Scientist: The target is a DUF4231 domain-containing protein from Leptolyngbya: MRSLKQKHEEALIECDRLIQRFKYIADKDKRRFTLLKQFSISLTLMVTLLSALAASKRLGDWEWIVPAVSGLAALSTTLLSQTTSQKTWINSRNVQQRLQVEKFLYLQTSGSYSLMSEEEKVCHFSNQVMEIWSEGHETWGQTVSDRKK

The starting design is a 93-residue minibinder: SKKALEMVIEIVKKQVEKVKPILLQFLDDDGDDDEDIEEDYKIISKQLVFLIKILAKALGLDDEDEKKLIKFAKKKLKKNMKEVKKVKKKQNQ

Folding the sequences together gives this model.
């Protein structure tokens, strides 16, 4: 049977791993969302440029590009509004923050931990870490399912 | 040439007005802070300056008019950025 110290260290290592994993996911999804947002704005700016050149009759035979880029800009903005990257970014950051708060309460023997023995603290902390992860995963699945409609 | 300048001024005004709704649509209480908003507007400013330079050359504007347009566009974007920051603070209160 593993010692209480071994269970404590394993719980903290797993909690820290999950904190870093969700931080990585949040940063990645934020970067994806930011790039999509900037791409949509760039296409909108391009439509404005091409419309001005068409109005000044500077495009000649290439005036068909204006509705093509307009269509792309509209599609890009629609795809941006349909993406789950913003919600998964925020959900991932929420999971990270909840894990950090739980870790702090555990290490400081605060909140519900103040009423527990050392064995009870380790068990409760491990259960809370898995609960926070499980709730974050369930929330992500619900967000993706809602978008498909 | 004065007519071309006025045309580009109106284009810049319209473009700045289009940026604000897009950014506001995706504003989030917990996800974006003032630094994120500032970075978005920095990138948009670079894109708009590039656009103005292309328009100025295509329409035959001189270097002085081009500089005036860039300064005008940056001023409008800064005002727009402050309005977006104000909306974010209101949502957080």
């Amino acid at each position: 049977m593993r010692s209480l110290k071994q269970k404590h260290e394993e719980a903290l290592i797993e909690c820290d791993r999950l904190i870093q994993r969700f931080k990585y996911i949040a940063d990645k999804d934020k970067r994806r969302f930011t790039l999509l947002k900037q791409f949509s704005i760039s296409l909108t700016l391009m439509v404005t440029l091409l419309s001005a050149l068409a109005a000044s009759k500077r495009l000649g035979d290439w005036e068909w590009i204006v509705p093509a880029v307009s269509g792309l800009a509209a599609l890009s903005t629609t795809l941006l509004s349909q993406t789950t990257s913003q919600k998964t970014w925020i959900n991932s950051r929420n999971v990270q923050q909840r894990l950090q708060v739980e870790k702090f309460l555990y290490l400081q023997t605060s909140g519900s931990y103040s009423l527990m023995s050392e064995e009870e603290k380790v068990c409760h902390f491990s259960n809370q870490v898995m609960e926070i992860w499980s709730e974050g995963h369930e929330t992500w699945g619900q967000t993706v399912s809602d978008r498909k409609k | 040439s004065k007519k071309a300048l006025e045309m580009v001024i109106e284009i810049v005004k319209k473009q700045v007005e289009k940026v604000k709704p897009i950014l506001l649509q995706f504003l989030d209480d917990d996800g974006d802070d003032d630094e994120d908003i500032e970075e978005d507007y920095k990138i948009i400013s670079k894109q708009l300056v590039f656009l103005i330079k292309i328009l100025a050359k295509a329409l035959g504007l001189d270097d002085e008019d081009e500089k005036k347009l860039i300064k005008f566009a940056k001023k409008k974007l800064k005002k727009n950025m402050k309005e977006v920051k104000k909306v974010k603070k209101k949502q957080n209160q």

Where do they meet?

Colleague: The binder's first two helices lie along a largely helical site. The target offers hydrophobic I41, L45 and L49, polar S42, T48 and S56, and charged K30 and K37. All structures and binding effects here are computed, not measured.

Scientist: The first trial changes the binder's D to L at position 28 and L to E at position 59. D28 rests on target I90, and L59 grazes target S56 and R58. Which way does binding move?

Colleague: Downward, the model predicts. No reliable pose emerges, and neither change can be singled out.

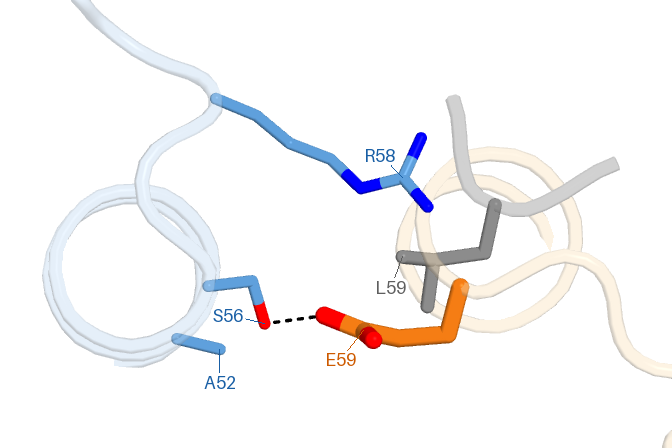
L to E at position 59 near target S56 and R58, with the old side chain gray, the new orange and target residues blue. Throughout, dashed lines are the polar contacts of just the one model drawn; the discussion ignores those that don't recur across predictions.

Scientist: Next is F to L at position 26. This helix 1 residue contacts target F33, L80 and S81, and makes a backbone hydrogen bond to Q86. Is that a better binder?

Colleague: No, a poorer one in prediction, without a dependable pose. Leucine probably cannot fill the ring's space.

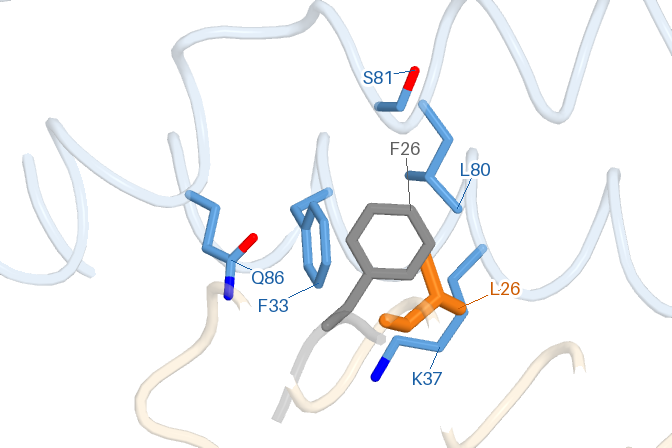
F to L at position 26, near target F33, L80 and S81.

Scientist: Is L to Y at position 59, that light contact in helix 2, an improvement?

Colleague: The predictions are roughly equal, so leucine stays. Tyrosine hydrogen-bonds to target S56 and lies against R58, without an evident payoff.

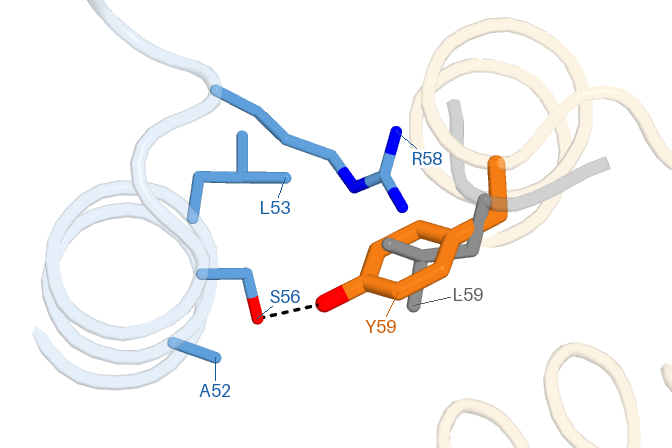
L to Y at position 59, near target S56 and R58.

Scientist: After D to Y at position 28, the loop residue on target I90, is binding more or less avid?

Colleague: Apparently neither, in the model, so aspartate stays. Tyrosine also reaches target Q86, but extra contact here seems to add little.

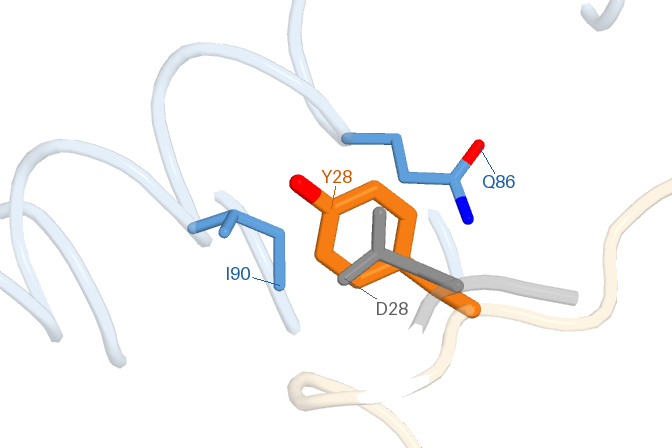
D to Y at position 28, near target Q86 and I90.

Scientist: Take Q to F at position 15, D to L at position 32 and Q to A at position 47. Q15 touches target L45 and hydrogen-bonds to T48, D32 brushes W89, and Q47 hydrogen-bonds to S42. What happens to affinity?

Colleague: Predicted affinity falls, and the pose is uncertain. Removing two hydrogen-bonding amides may be responsible.

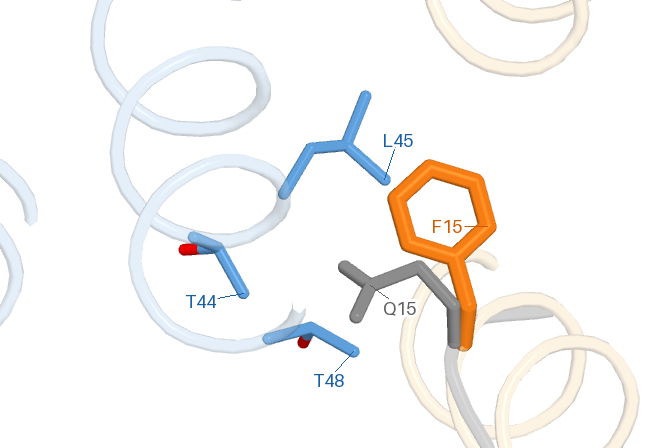
Q to F at position 15, overlaid on the earlier pose near target L45 and T48.

Scientist: Is I to F at position 43, where helix 2 meets target Q38, deleterious?

Colleague: No, it is predicted to be advantageous, and enters the working design. The partner remains Q38, whose side chain the broader ring may cover better.

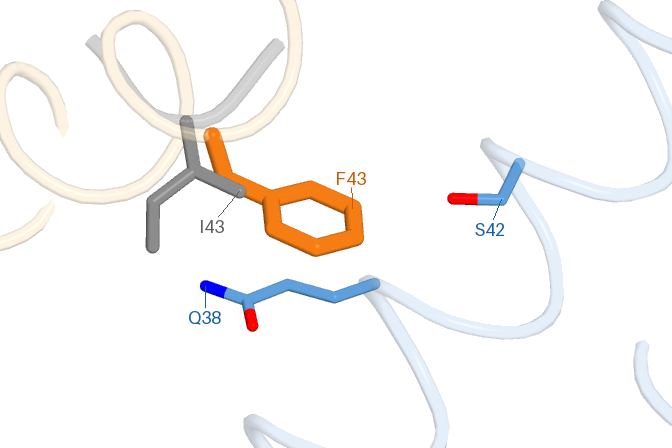
I to F at position 43, near target Q38 and S42.

Scientist: Suppose we add K to N at position 18, D to N at position 40 and F to S at position 43. These hydrogen-bond to target T48, form a salt bridge with K37 and touch Q38, respectively. Where does binding go?

Colleague: Sharply downward in prediction, with no trustworthy pose. Losing a charge pair and a ring together plausibly hurts.

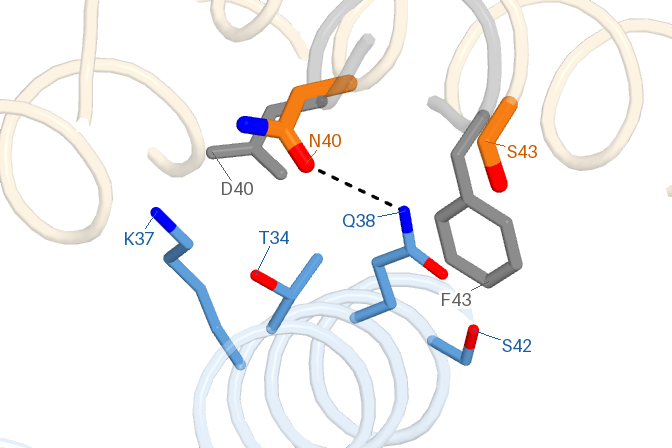
D to N at position 40 and F to S at position 43, near target K37 and Q38.

Scientist: With F43 present, does L to Y at position 59 make a better binder? The leucine just skims target R58.

Colleague: Yes, the model prefers it, and it is kept. Tyrosine again engages target S56 and R58, while binder V19 gains contact with I41 and L45. Its value seems to depend on the surrounding design.

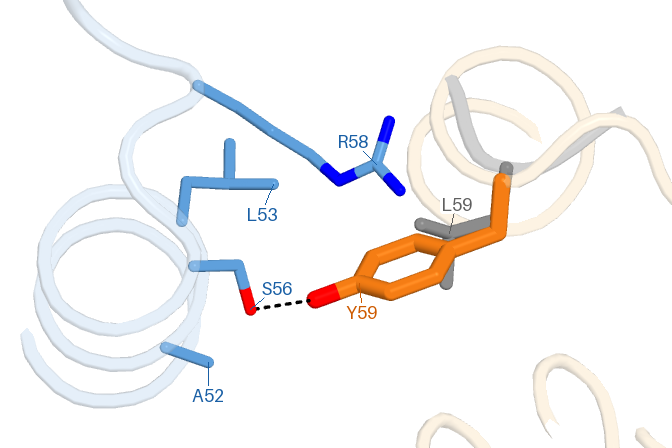
L to Y at position 59, near target A52, S56 and R58.

Scientist: Is L to V at position 23 an improvement? This helix 1 leucine hardly reaches target I41.

Colleague: No, a predicted step backward. Valine makes no lasting contact, and binder Q15 and V19 lose packing, so leucine may support its neighbours.

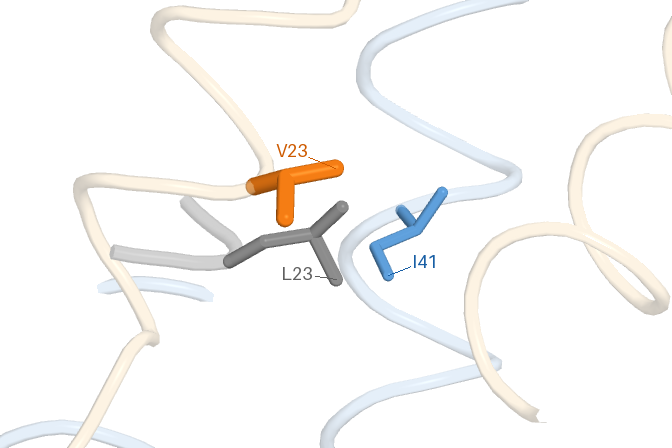
L to V at position 23, near target I41.

Scientist: Now K to E at position 18, L to F at position 51 and K to I at position 85. K18 grazes target T44 and T48, L51 sits on L45 and L49, and K85, in helix 3, has no stable contact. More or less avid?

Colleague: More avid, the model suggests, and all three are kept. E18 hydrogen-bonds to target T48, F51 adds M46, and I85 stays clear. Fuller hydrophobic coverage may help, though no change is isolated.

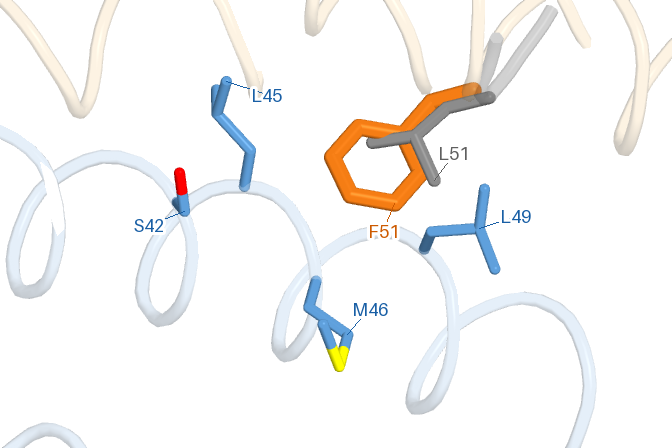
L to F at position 51, near target L45, M46 and L49.

Scientist: Consider Q to S at position 15, F to I at position 43 and Q to L at position 47. Q15 touches target L45 and T48 and now bonds to L45's backbone, F43 covers Q38, and Q47 bonds to S42. How does affinity respond?

Colleague: Predicted affinity falls steeply. S15 touches only target T48, and I43 and L47 keep their partners, but both hydrogen bonds vanish. That and the lost ring probably contribute.

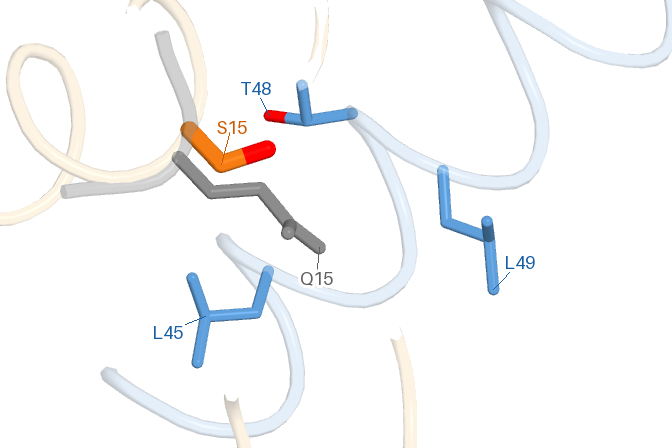
Q to S at position 15, near target L45 and T48.

Scientist: Are I to S at position 22, L to I at position 48 and A to I at position 58 deleterious together? I22 contacts target I41 and T44, L48 contacts L45, and binder A58 bonds through its backbone to target R58.

Colleague: No, they are predicted to be neutral, and are not kept. S22 loosens its contacts, I48 retains target L45, and I58 adds L53. Gains and losses may cancel.

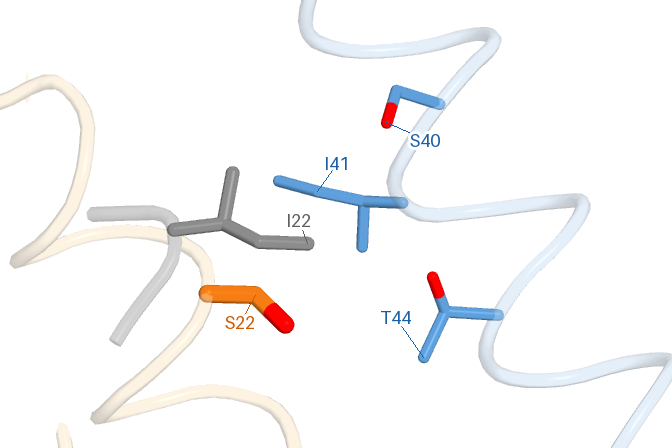
I to S at position 22, near target I41 and T44.

Scientist: And A to I at position 58 alone, at that backbone bond?

Colleague: Predicted binding stays flat, so alanine remains. Isoleucine keeps the bond and reaches target L53, but binder Y59 loses its bond to S56, perhaps an even trade.

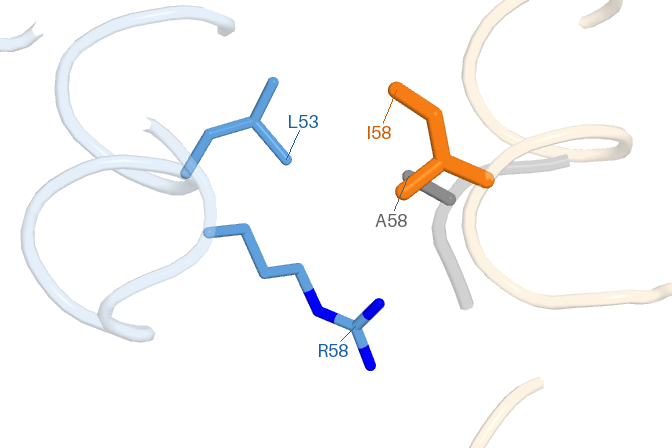
A to I at position 58, near target L53 and R58.

Scientist: Do I to V at position 11 and E to K at position 64 make a better binder? I11 touches target A52, while E64, in helix 3, has no consistent partner.

Colleague: Yes, by prediction, and both join the working design. V11 still touches target A52 and K64 stays clear, so the contacts don't explain it.

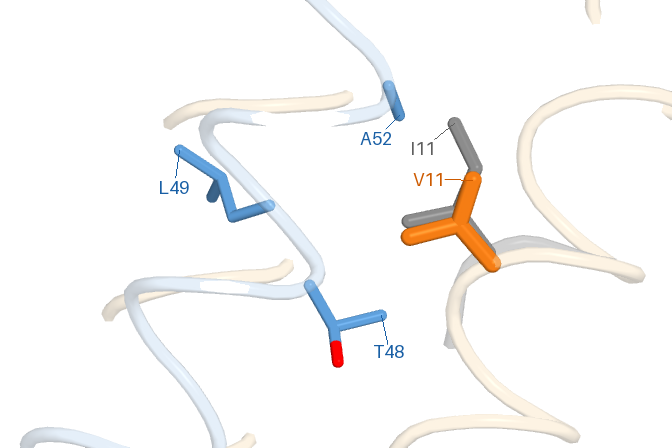
I to V at position 11, near target A52.

Scientist: Is Q to W at position 15, against target L45 and T48, an improvement?

Colleague: No, a modelled step backward. Tryptophan keeps the bond to L45's backbone and adds target L49, but binder V11 leaves A52. Its bulk may displace the helix.

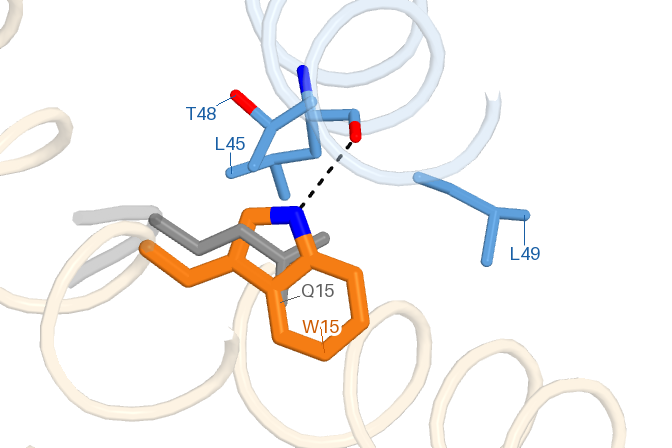
Q to W at position 15, near target L45, T48 and L49.

Scientist: What about F to R at position 26 with L to F at position 27? F26 contacts target F33, L80, S81 and Q86, and loop residue L27 brushes K37.

Colleague: Binding is predicted to be less avid. R26 only grazes target F33 and Q86, F27 leans on Q86, and binder G31 loses its bond to R93. A ring next door seemingly cannot replace F26.

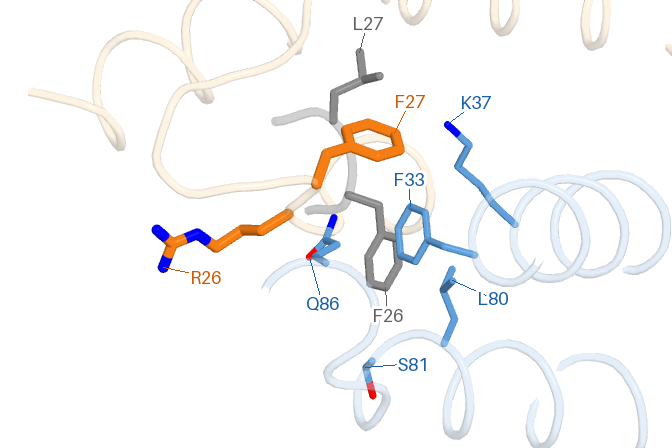
F to R at position 26 and L to F at position 27, near target F33 and Q86.

Scientist: Describe the effect of Y to I at position 59. Tyrosine lies against target R58 and hydrogen-bonds to S56 and A52's backbone.

Colleague: Predicted affinity falls. Isoleucine keeps target R58 but loses both bonds, which suggests the hydroxyl matters in this design.

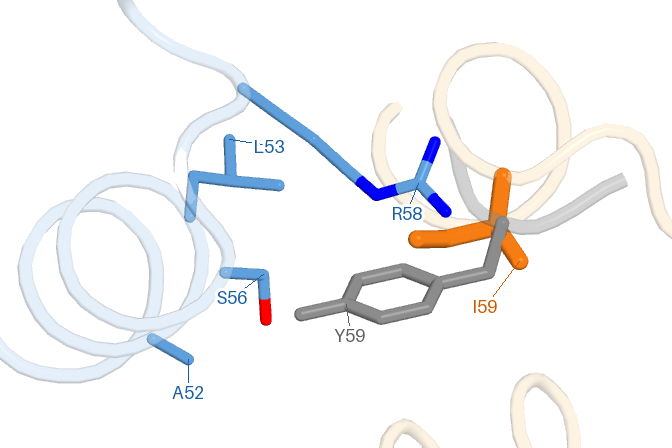
Y to I at position 59, near target A52, S56 and R58.

Scientist: Is Q to L at position 15, with its packing and its bond to target L45, deleterious?

Colleague: Yes, in prediction. Leucine still touches target L45 and T48 but cannot form the bond. Given tryptophan's result, this spot probably needs both modest size and a hydrogen-bond donor.

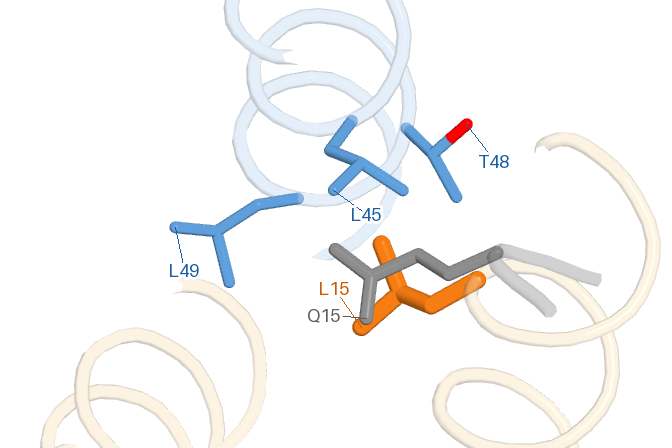
Q to L at position 15, near target L45 and T48.

Scientist: Which design is best overall?

Colleague: The one carrying V11, E18, F43, F51, Y59, K64 and I85. It is predicted to bind far better than the start, with a confidently modelled interface: SKKALEMVIEVVKKQVEEVKPILLQFLDDDGDDDEDIEEDYKFISKQLVFFIKILAKAYGLDDKDEKKLIKFAKKKLKKNMKEVIKVKKKQNQ

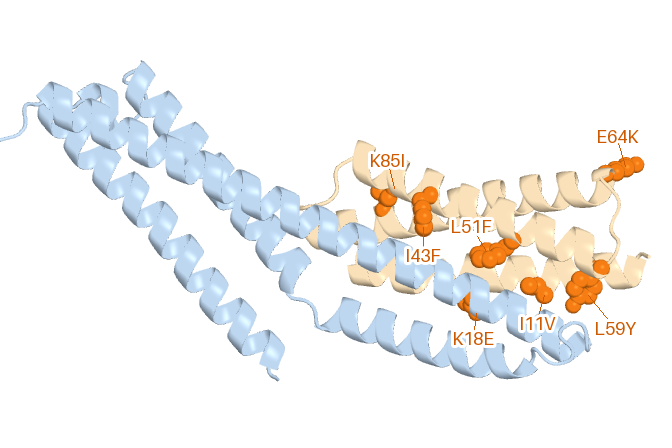
The final complex, with the target pale blue, the binder pale orange and changed side chains as orange spheres.

Scientist: What does this target want?

Colleague: The predictions favor aromatic binder residues: F26 against target F33 and L80, F43 on Q38, and Y59 with its hydroxyl toward S56. Hydrophobic I44, L48, F51 and L55 cover the target's I41, L45 and L49, with Q15 both packing and hydrogen-bonding alongside.

The favored design also pairs binder E18 with target T48, Q47 with S42, and acidic D36 and D40 with K30 and K37, though none of these is tested alone. The predictions argue against replacing F26, shortening L23, removing Y59's hydrogen bonds, or making position 15 bulky or purely hydrophobic. Larger side chains at binder positions 28 and 58 add contacts but no predicted benefit.